Mutations in a nanobody designed against a GspH domain protein

The target was the general secretion pathway GspH domain-containing protein from Desulfohalobium retbaense.

Target sequence: MISSQGAELRSAVRSTRSHLMQARLEALKRYSTITFSLSQNGYNATNSDGNVLLFSKKFPRGVSAVVSSENEEFNFTPLGVVKNKNGRAKSFVFDVKNNKNDSVRMRISAAGNIKVMD

Starting nanobody, numbered sequentially along the chain: QVQLQESGGGLVQAGSSLRLACAATGSTFSDYYYGWYRQAPGKQRGMVAIIYDGGRTIYADSVKGRFTISRDNAKNTVYLQMNSLKPEDTATYYCHAFTPDFNLFSPNYPDYWGQGTQVTVSS

Predicted complex (target, then binder):
């Protein structure tokens, strides 16, 4: 069963997945490092080599990401490996939630695969 | 539908400070995120700093620790405090406004630019 708030959550997750895939593709296509920054209220991506803002997105009201600090940053690298800010290959997991405590888990593997976890 | 006007540029010696201001008119100031970009002769325009949701900021690596972006919603103005200026900082500096749902690759996400202010740093 999906409420209207559940539908908004699922739509936000689909958009986030699409933006993550766009960031990864840009890294490969441009042979550039794309930094994805996720905060509670939204995210952005920059091409760090060219100093270009690629996109910014604000979550709809009542939708937020669960982050361990002010924000989480990770890099899509030119060869497709995902790295943390220290340059280490790493997978990333985060939840997107609504005000009714529905949540959806997303995972980005170190190899660059982006999955929505059921 | 935001009009942006930069000010505060000039000729200074290396090691000096300058503060740029970007006055925004024509639309609700608080509906936008803002950034400063710069372009030196023969170079592509590049991001210097962005201020976005909740006052969060992004800086180009070359300016981290030296430049600070801020906004004053009461004055509809965005600032760039530039400390420890170097000759490499010489450029035309542009103010940029964009919506929270900006996407460079989508034709329907409007953004707005100022006319630019020149900063020249001599050694």
């Amino acid at each position: 069963m999906i409420s209207s708030q559940g539908a908004e959550l699922r739509s936000a997750v689909r958009s986030t997945r699409s933006h993550l895939m766009q960031a990864r593709l840009e890294a490969l296509k441009r042979y550039s490092t794309i930094t994805f920054s996720l905060s509670q209220n939204g995210y952005n991506a920059t091409n760090s080599d060219g100093n270009v803002l690629l996109f910014s997105k604000k979550f709809p009201r009542g939708v937020s990401a669960v982050v361990s600090s002010e924000n989480e940053e990770f890099n899509f690298t030119p060869l497709g490996v995902v790295k943390n800010k220290n340059g280490r290959a790493k997978s990333f997991v985060f939840d997107v939630k609504n005000n009714k405590n529905d949540s959806v888990r997303m995972r980005i593997s170190a190899a660059g695969n982006i999955k929505v976890m059921d | 539908q935001v009009q942006l006007q930069e000010s505060g540029g000039g000729l200074v010696q290396a090691g000096s400070s300058l503060r740029l201001a970007c006055a925004a008119t024509g639309s609700t100031f608080s509906d936008y995120y803002y950034g400063w970009y710069r372009q030196a002769p023969g170079k592509q325009r590049g991001m210097v700093a962005i201020i976005y949701d909740g006052g969060r900021t992004i800086y180009a690596d070359s300016v981290k620790g030296r430049f600070t972006i801020s906004r004053d919603n009461a004055k509809n103005t965005v600032y760039l405090q530039m400390n420890s200026l170097k000759p490499e900082d010489t450029a035309t500096y542009y103010c940029h406004a964009f919506t929270p749902d900006f996407n460079l690759f989508s034709p329907n996400y409007p953004d707005y630019w100022g006319q630019g202010t020149q900063v020249t740093v001599s050694s």

Every structure and outcome here reflects how a prediction model saw the interface, and none was measured in a laboratory.

Trial 1. Proline in place of the nanobody's Thr99 and tyrosine in place of its Phe102, both in CDR3, improved predicted binding. Neither residue at 99 made lasting contact with the target. Tyr102, like the phenylalanine, rested on target Leu53 and shared a backbone hydrogen bond with Ser56. In CDR2, Asp53 left target Asn41 for a salt bridge with Lys58, while Tyr52 lost its hydrogen bond to target Asn44. Proline may have stiffened the loop, but neither mutation could be credited alone. Both entered the running best.

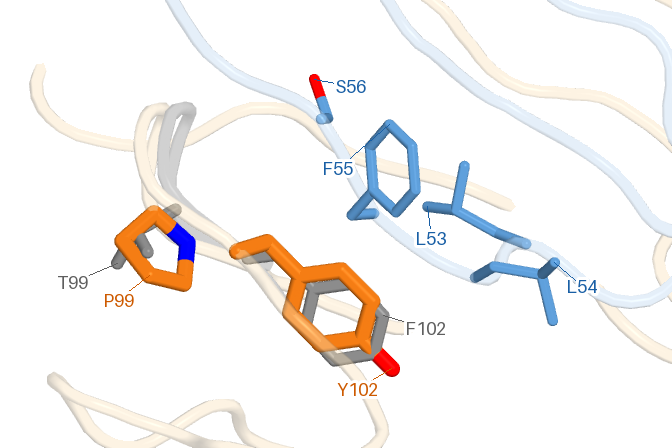
Proline in place of Thr99 and tyrosine in place of Phe102, with old side chains gray, new ones orange and target Leu53 to Ser56 blue. Dashes in these pictures mark polar contacts in a single prediction; the text follows the consensus of the predictions, so the two can differ.

Trial 2. With threonine in place of Arg56 in CDR2, predicted binding was greatly reduced. The arginine had only grazed target Ser37, Asn44, Glu70 and Asn71, yet the variant could not be placed reliably. Its reach or its positive charge near Glu70 may have mattered, although such light contacts hardly explained so large a loss.

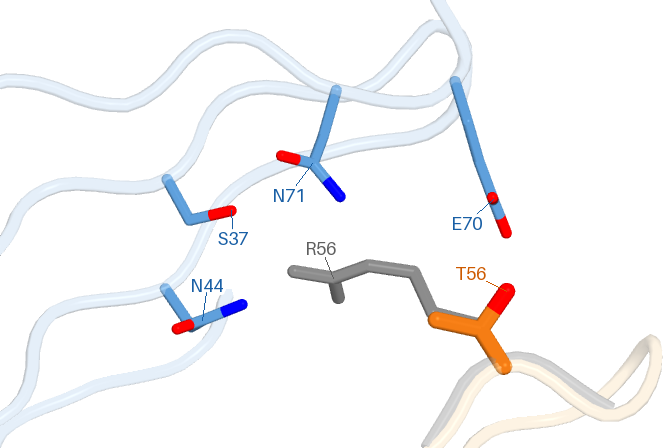
Threonine in place of Arg56, overlaid on the earlier pose, with target Ser37, Asn44, Glu70 and Asn71.

Trial 3. Phenylalanine in place of Tyr33 in CDR1, together with histidine in place of Tyr52 in CDR2, reduced predicted binding. Either ring at 33 merely brushed target Ser56 and Lys58. Tyr52 had lain against target Asn44, whereas the histidine formed a hydrogen bond to target Ser56. The smaller, more polar ring may have given up useful packing, but its effect was not isolated.

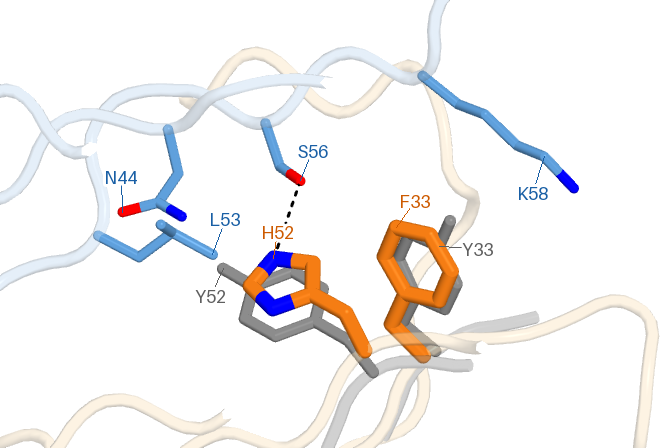
Histidine in place of Tyr52 and phenylalanine in place of Tyr33, with target Asn44, Leu53, Ser56 and Lys58.

Trial 4. Glycine in place of Pro100 in CDR3 sharply reduced predicted binding. The proline ring had leaned on target Lys58, and without it no dependable binding mode emerged. Glycine removes that surface and frees the backbone, so the loop probably lost both a contact and a restraint on its shape.

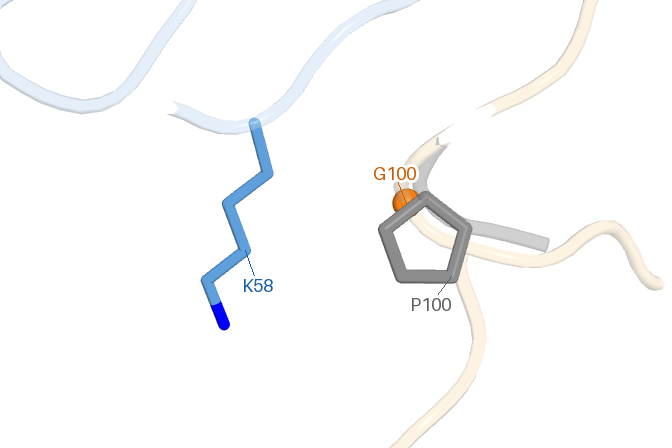
Glycine in place of Pro100, with target Lys58.

Trial 5. The nanobody received proline in place of Arg56 and tyrosine in place of Phe98, and predicted binding was greatly reduced. Arg56 had skimmed a polar patch, while Phe98 in CDR3 had pressed against target Leu53. The variant's placement was uncertain. Proline could have distorted CDR2, or the new hydroxyl could have sat poorly beside the leucine.

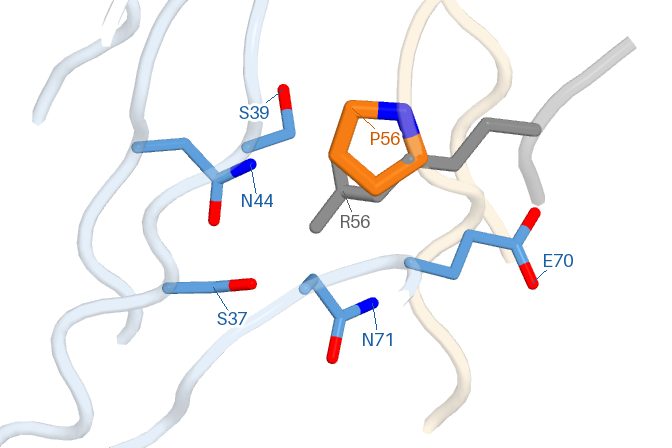
Proline in place of Arg56, with target Ser37, Ser39, Asn44, Glu70 and Asn71.

Trial 6. Serine in place of the nanobody's Phe98 left predicted binding much reduced. The phenyl ring had covered part of target Leu53, and the serine variant gave no trustworthy complex. This single mutation suggested that the leucine needed a large nonpolar partner here, a role for which serine is too small and too polar.

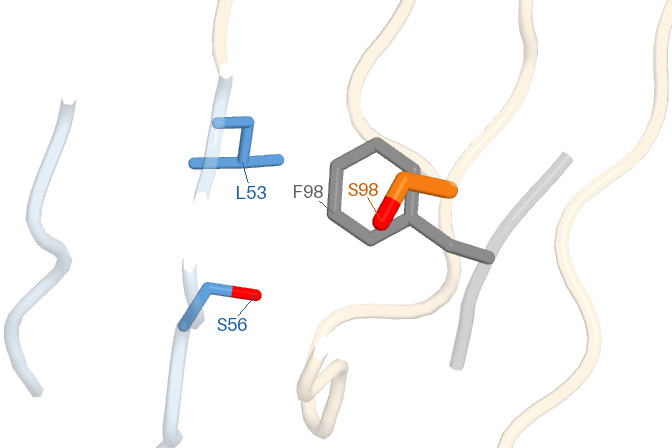
Serine in place of Phe98, with target Leu53 and Ser56.

Trial 7. When the nanobody carried threonine in place of Arg56 and valine in place of Phe98, predicted binding was greatly reduced. No reliable arrangement of the two proteins was found. Valine is nonpolar but may have been too short to replace the ring against target Leu53. Since the threonine had caused a large loss by itself, however, the trial said little about valine.

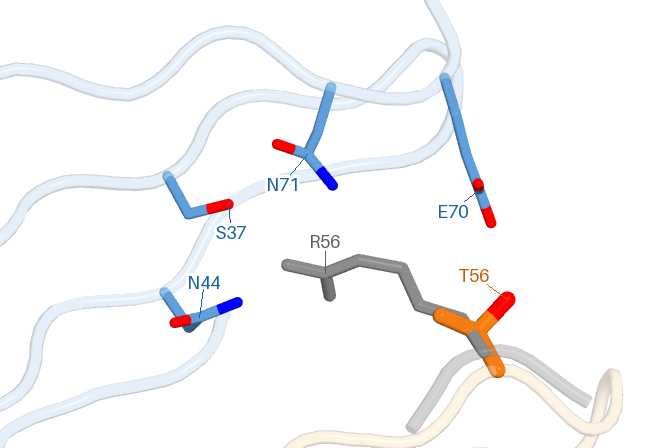
Threonine in place of Arg56, superimposed on the earlier pose beside target Ser37, Asn44, Glu70 and Asn71.

Trial 8. Two CDR3 mutations, asparagine in place of Tyr102 and methionine in place of Asn103, strongly reduced predicted binding. Tyr102 had rested on target Leu53, and Asn103 had hydrogen-bonded to Gln22 in a target helix while lying against Phe55 in a strand. The variant's position was too uncertain for contacts to be read. Losing either the aromatic ring at 102 or the amide at 103 could have been responsible.

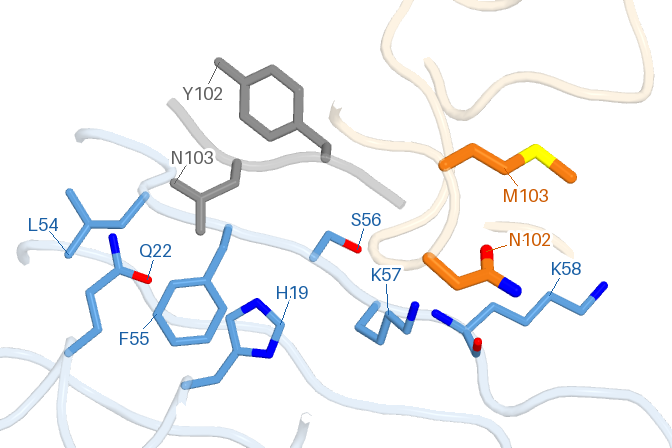
Asparagine in place of Tyr102 and methionine in place of Asn103, overlaid on the earlier pose, with target His19, Gln22 and Leu54 to Lys58.

Trial 9. With asparagine in place of Phe98 and tryptophan in place of Tyr102 in CDR3, predicted binding was greatly reduced. Position 98 lost its packing against target Leu53 and only grazed Ser56. Trp102 kept the backbone bond to target Ser56 and spread over Leu53, Leu54 and Phe55. The nanobody's Tyr33, Tyr52 and Arg56 also gained contacts, with target Ser56, Asn44 and Asn71 respectively. In light of trial 6, the missing Phe98 ring was the likelier cause, though tryptophan was not tested alone.

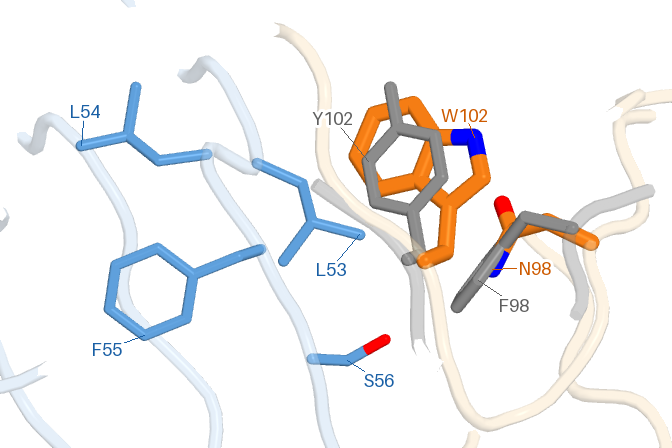
Tryptophan in place of Tyr102 and asparagine in place of Phe98, with target Leu53 to Ser56.

Trial 10. On its own, asparagine in place of the nanobody's Tyr102 greatly reduced predicted binding. The tyrosine had offered a ring to target Leu53 and a backbone bond to Ser56, whereas the variant had no convincing placement. Asparagine could in principle make the same backbone bond, which pointed to the side chain as the cause. A large loss like that in trial 8 thus did not require the methionine.

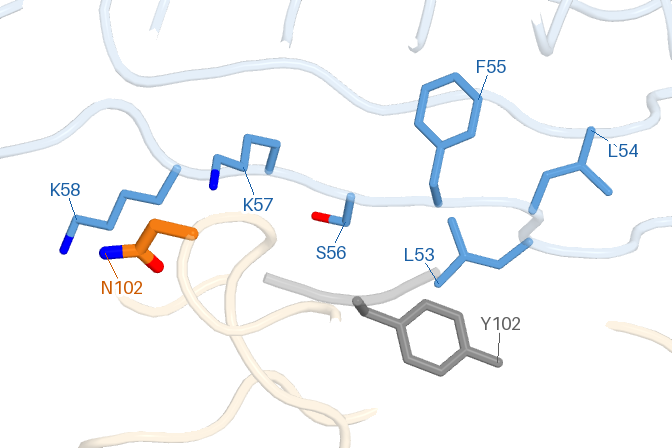
Asparagine in place of Tyr102, set on the earlier pose, with target Leu53 to Lys58.

Trial 11. Phenylalanine in place of Asp53 in CDR2 reduced predicted binding by a wide margin. The salt bridge to target Lys58 gave way to a glancing contact, although the nanobody's Arg56 settled against target Asn71. The lysine's positive charge was apparently better served by a carboxylate than by a neutral ring.

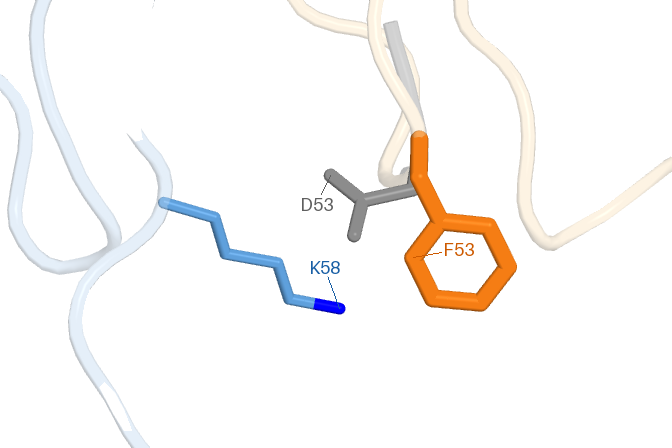
Phenylalanine in place of Asp53, with target Lys58.

Trial 12. Glutamate in place of Pro110 in CDR3 improved predicted binding. Neither residue made a persistent contact with the target, but interactions appeared elsewhere. Framework Tyr37 hydrogen-bonded to the backbone of target Leu53, Arg56 of CDR2 hydrogen-bonded to target Asn71, and Phe105 of CDR3 met target Gln22. The benefit was presumably indirect, perhaps because removing the proline let the loop settle differently. The glutamate joined the running best.

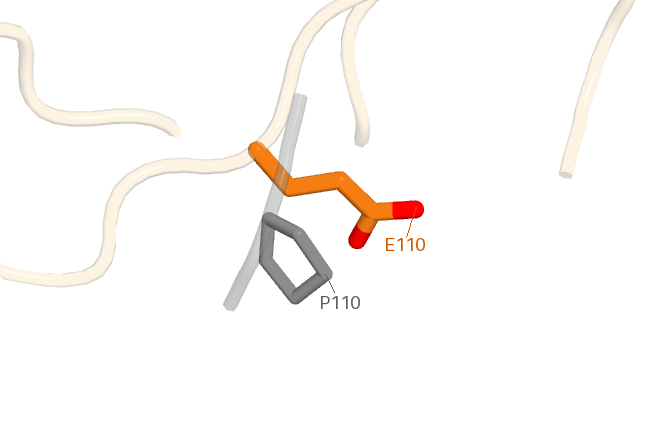
Glutamate in place of Pro110, with no target residue near enough to be drawn.

Trial 13. Arginine in place of Tyr33 in CDR1 was combined with isoleucine in place of Asp53 in CDR2, and predicted binding was sharply reduced. Tyr33 had brushed target Ser56 and Lys58, and Asp53 had paired with that lysine. The variant could not be positioned with confidence. Removing a negative charge while adding a positive one near the lysine was plausibly unfavorable, but the two effects could not be separated.

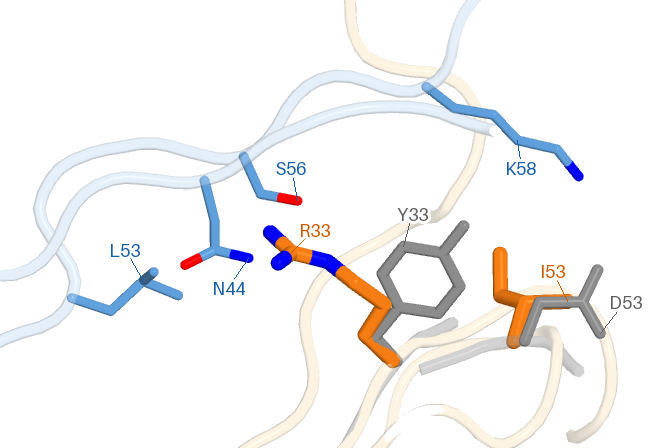
Arginine in place of Tyr33 and isoleucine in place of Asp53, overlaid on the earlier pose, with target Asn44, Leu53, Ser56 and Lys58.

Trial 14. Leucine in place of Ile58 in CDR2 left predicted binding essentially unchanged. Both isomers made only faint contact with target Asn44 and Thr46, so their different branching seemed to matter little. The hydrogen bond from the nanobody's Arg56 to target Asn71 disappeared without evident cost. The running best kept isoleucine.

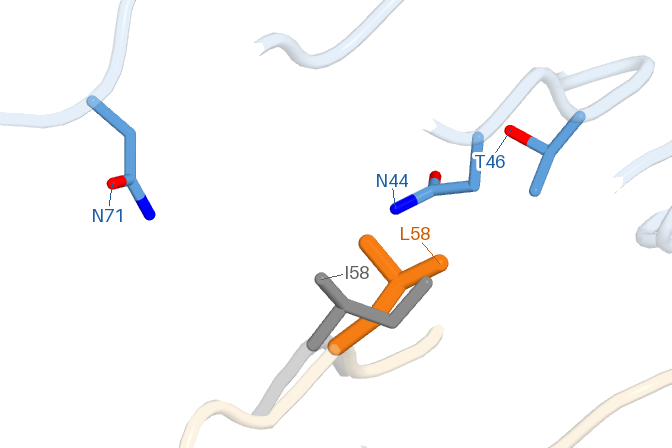
Leucine in place of Ile58, with target Asn44, Thr46 and Asn71.

Trial 15. With phenylalanine in place of Tyr52 in CDR2, predicted binding was improved. The ring still lay against target Asn44, which now also formed a hydrogen bond with the nanobody's Arg56. The tyrosine had lost its own bond to Asn44 in trial 1, and removing its hydroxyl may have made room for the arginine. Unlike the histidine of trial 3, phenylalanine preserved the packing. It was carried into the running best.

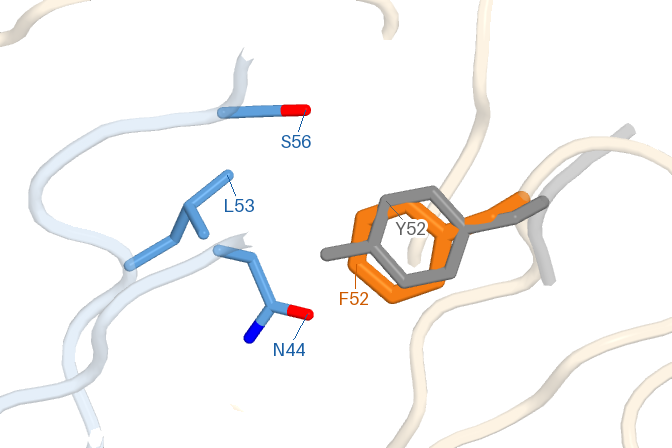
Phenylalanine in place of Tyr52, with target Asn44, Leu53 and Ser56.

Trial 16. Leucine in place of Tyr33 in CDR1 and serine in place of Leu104 in CDR3 together greatly reduced predicted binding. Leu33 still grazed target Ser56 but no longer Lys58. Ser104 retained both the packing and the backbone pairing with target Leu54, and added a hydrogen bond to that residue's backbone. Elsewhere, the nanobody's Arg56 lost its packing against target Ser39 and its bond to Asn71, and the nanobody's Asn103 lost its bond to target Gln22. The smaller side chains may have shifted the whole fit, with neither clearly to blame.

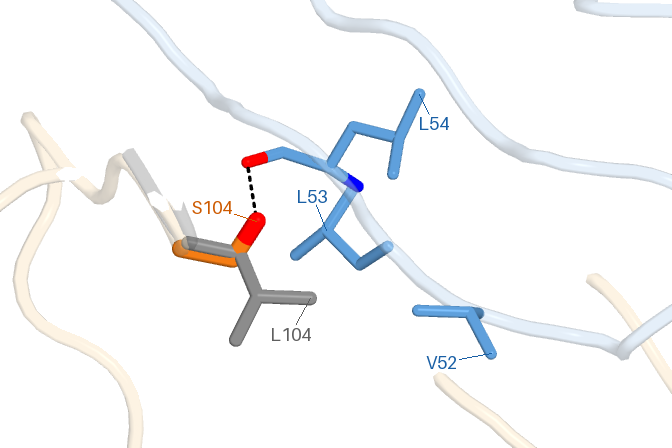
Serine in place of Leu104, with target Val52, Leu53 and Leu54.

Trial 17. Glutamine in place of Tyr102 in CDR3 reduced predicted binding. The backbone bond to target Ser56 survived, but the packing against Leu53 vanished, and the nanobody's Phe105 no longer rested on target Gln22 and Leu54. The loss was milder than with asparagine, perhaps because glutamine is longer. Both results suggested that an aromatic ring here helped seat the loop.

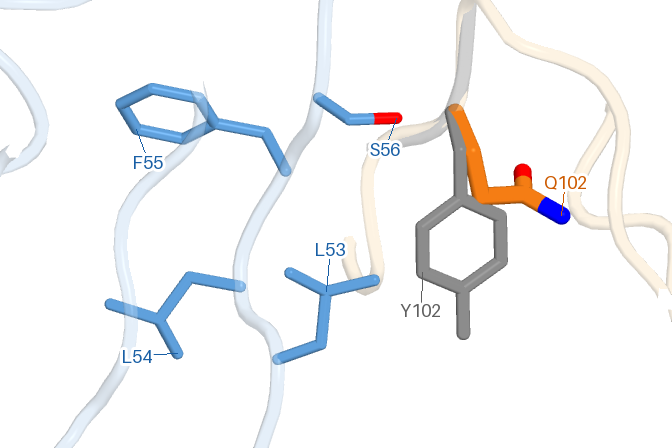
Glutamine in place of Tyr102, with target Leu53 to Ser56.

The best design overall came from trial 15 and differed from the start by Phe52, Pro99, Tyr102 and Glu110. Its predicted binding was greatly improved over the starting nanobody, and its interface was modelled with confidence.

Final sequence: QVQLQESGGGLVQAGSSLRLACAATGSTFSDYYYGWYRQAPGKQRGMVAIIFDGGRTIYADSVKGRFTISRDNAKNTVYLQMNSLKPEDTATYYCHAFPPDYNLFSPNYEDYWGQGTQVTVSS

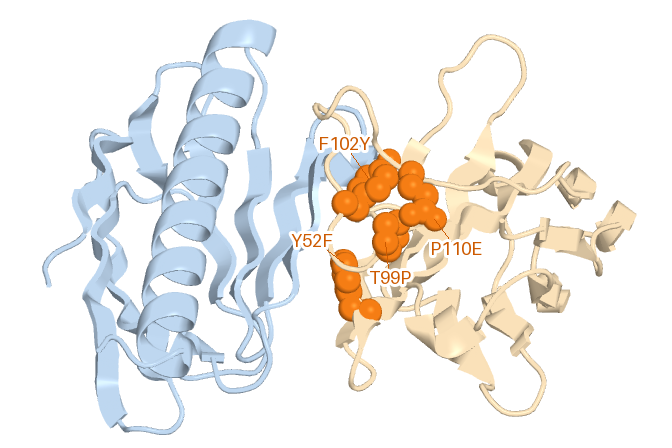
The final complex, with the target pale blue, the nanobody pale orange and the side chains that differ from the start as orange spheres.

For this target, the predictions favored a CDR3 whose backbone, at positions 100, 102 and 104, paired with the target strand at Lys57, Ser56 and Leu54. Framework Tyr37 and Met47 extended the hydrogen bonding to the backbone of target Leu53 and Asn51. Around the Leu53 side chain they favored nonpolar bulk, supplied by the nanobody's Ile50 and aromatic rings at 98 and 102. Acidic residues suited the lysines, with nanobody Asp53 facing target Lys58 and nanobody Asp101, which was never varied, facing target Lys57.

Elsewhere on the nanobody, the predictions favored proline at 100, phenylalanine at 52, arginine at 56 and, away from the contact surface, glutamate over proline at 110. Asn103 and Phe105 reached the target helix, though neither was tested alone, and position 58 accepted leucine as well as isoleucine. The changes most clearly disfavored were polar, nonaromatic side chains at 98 or 102, glycine at 100, threonine at 56 and a hydrophobic residue in place of Asp53. Extra contacts did not reliably raise predicted binding when established ones were lost.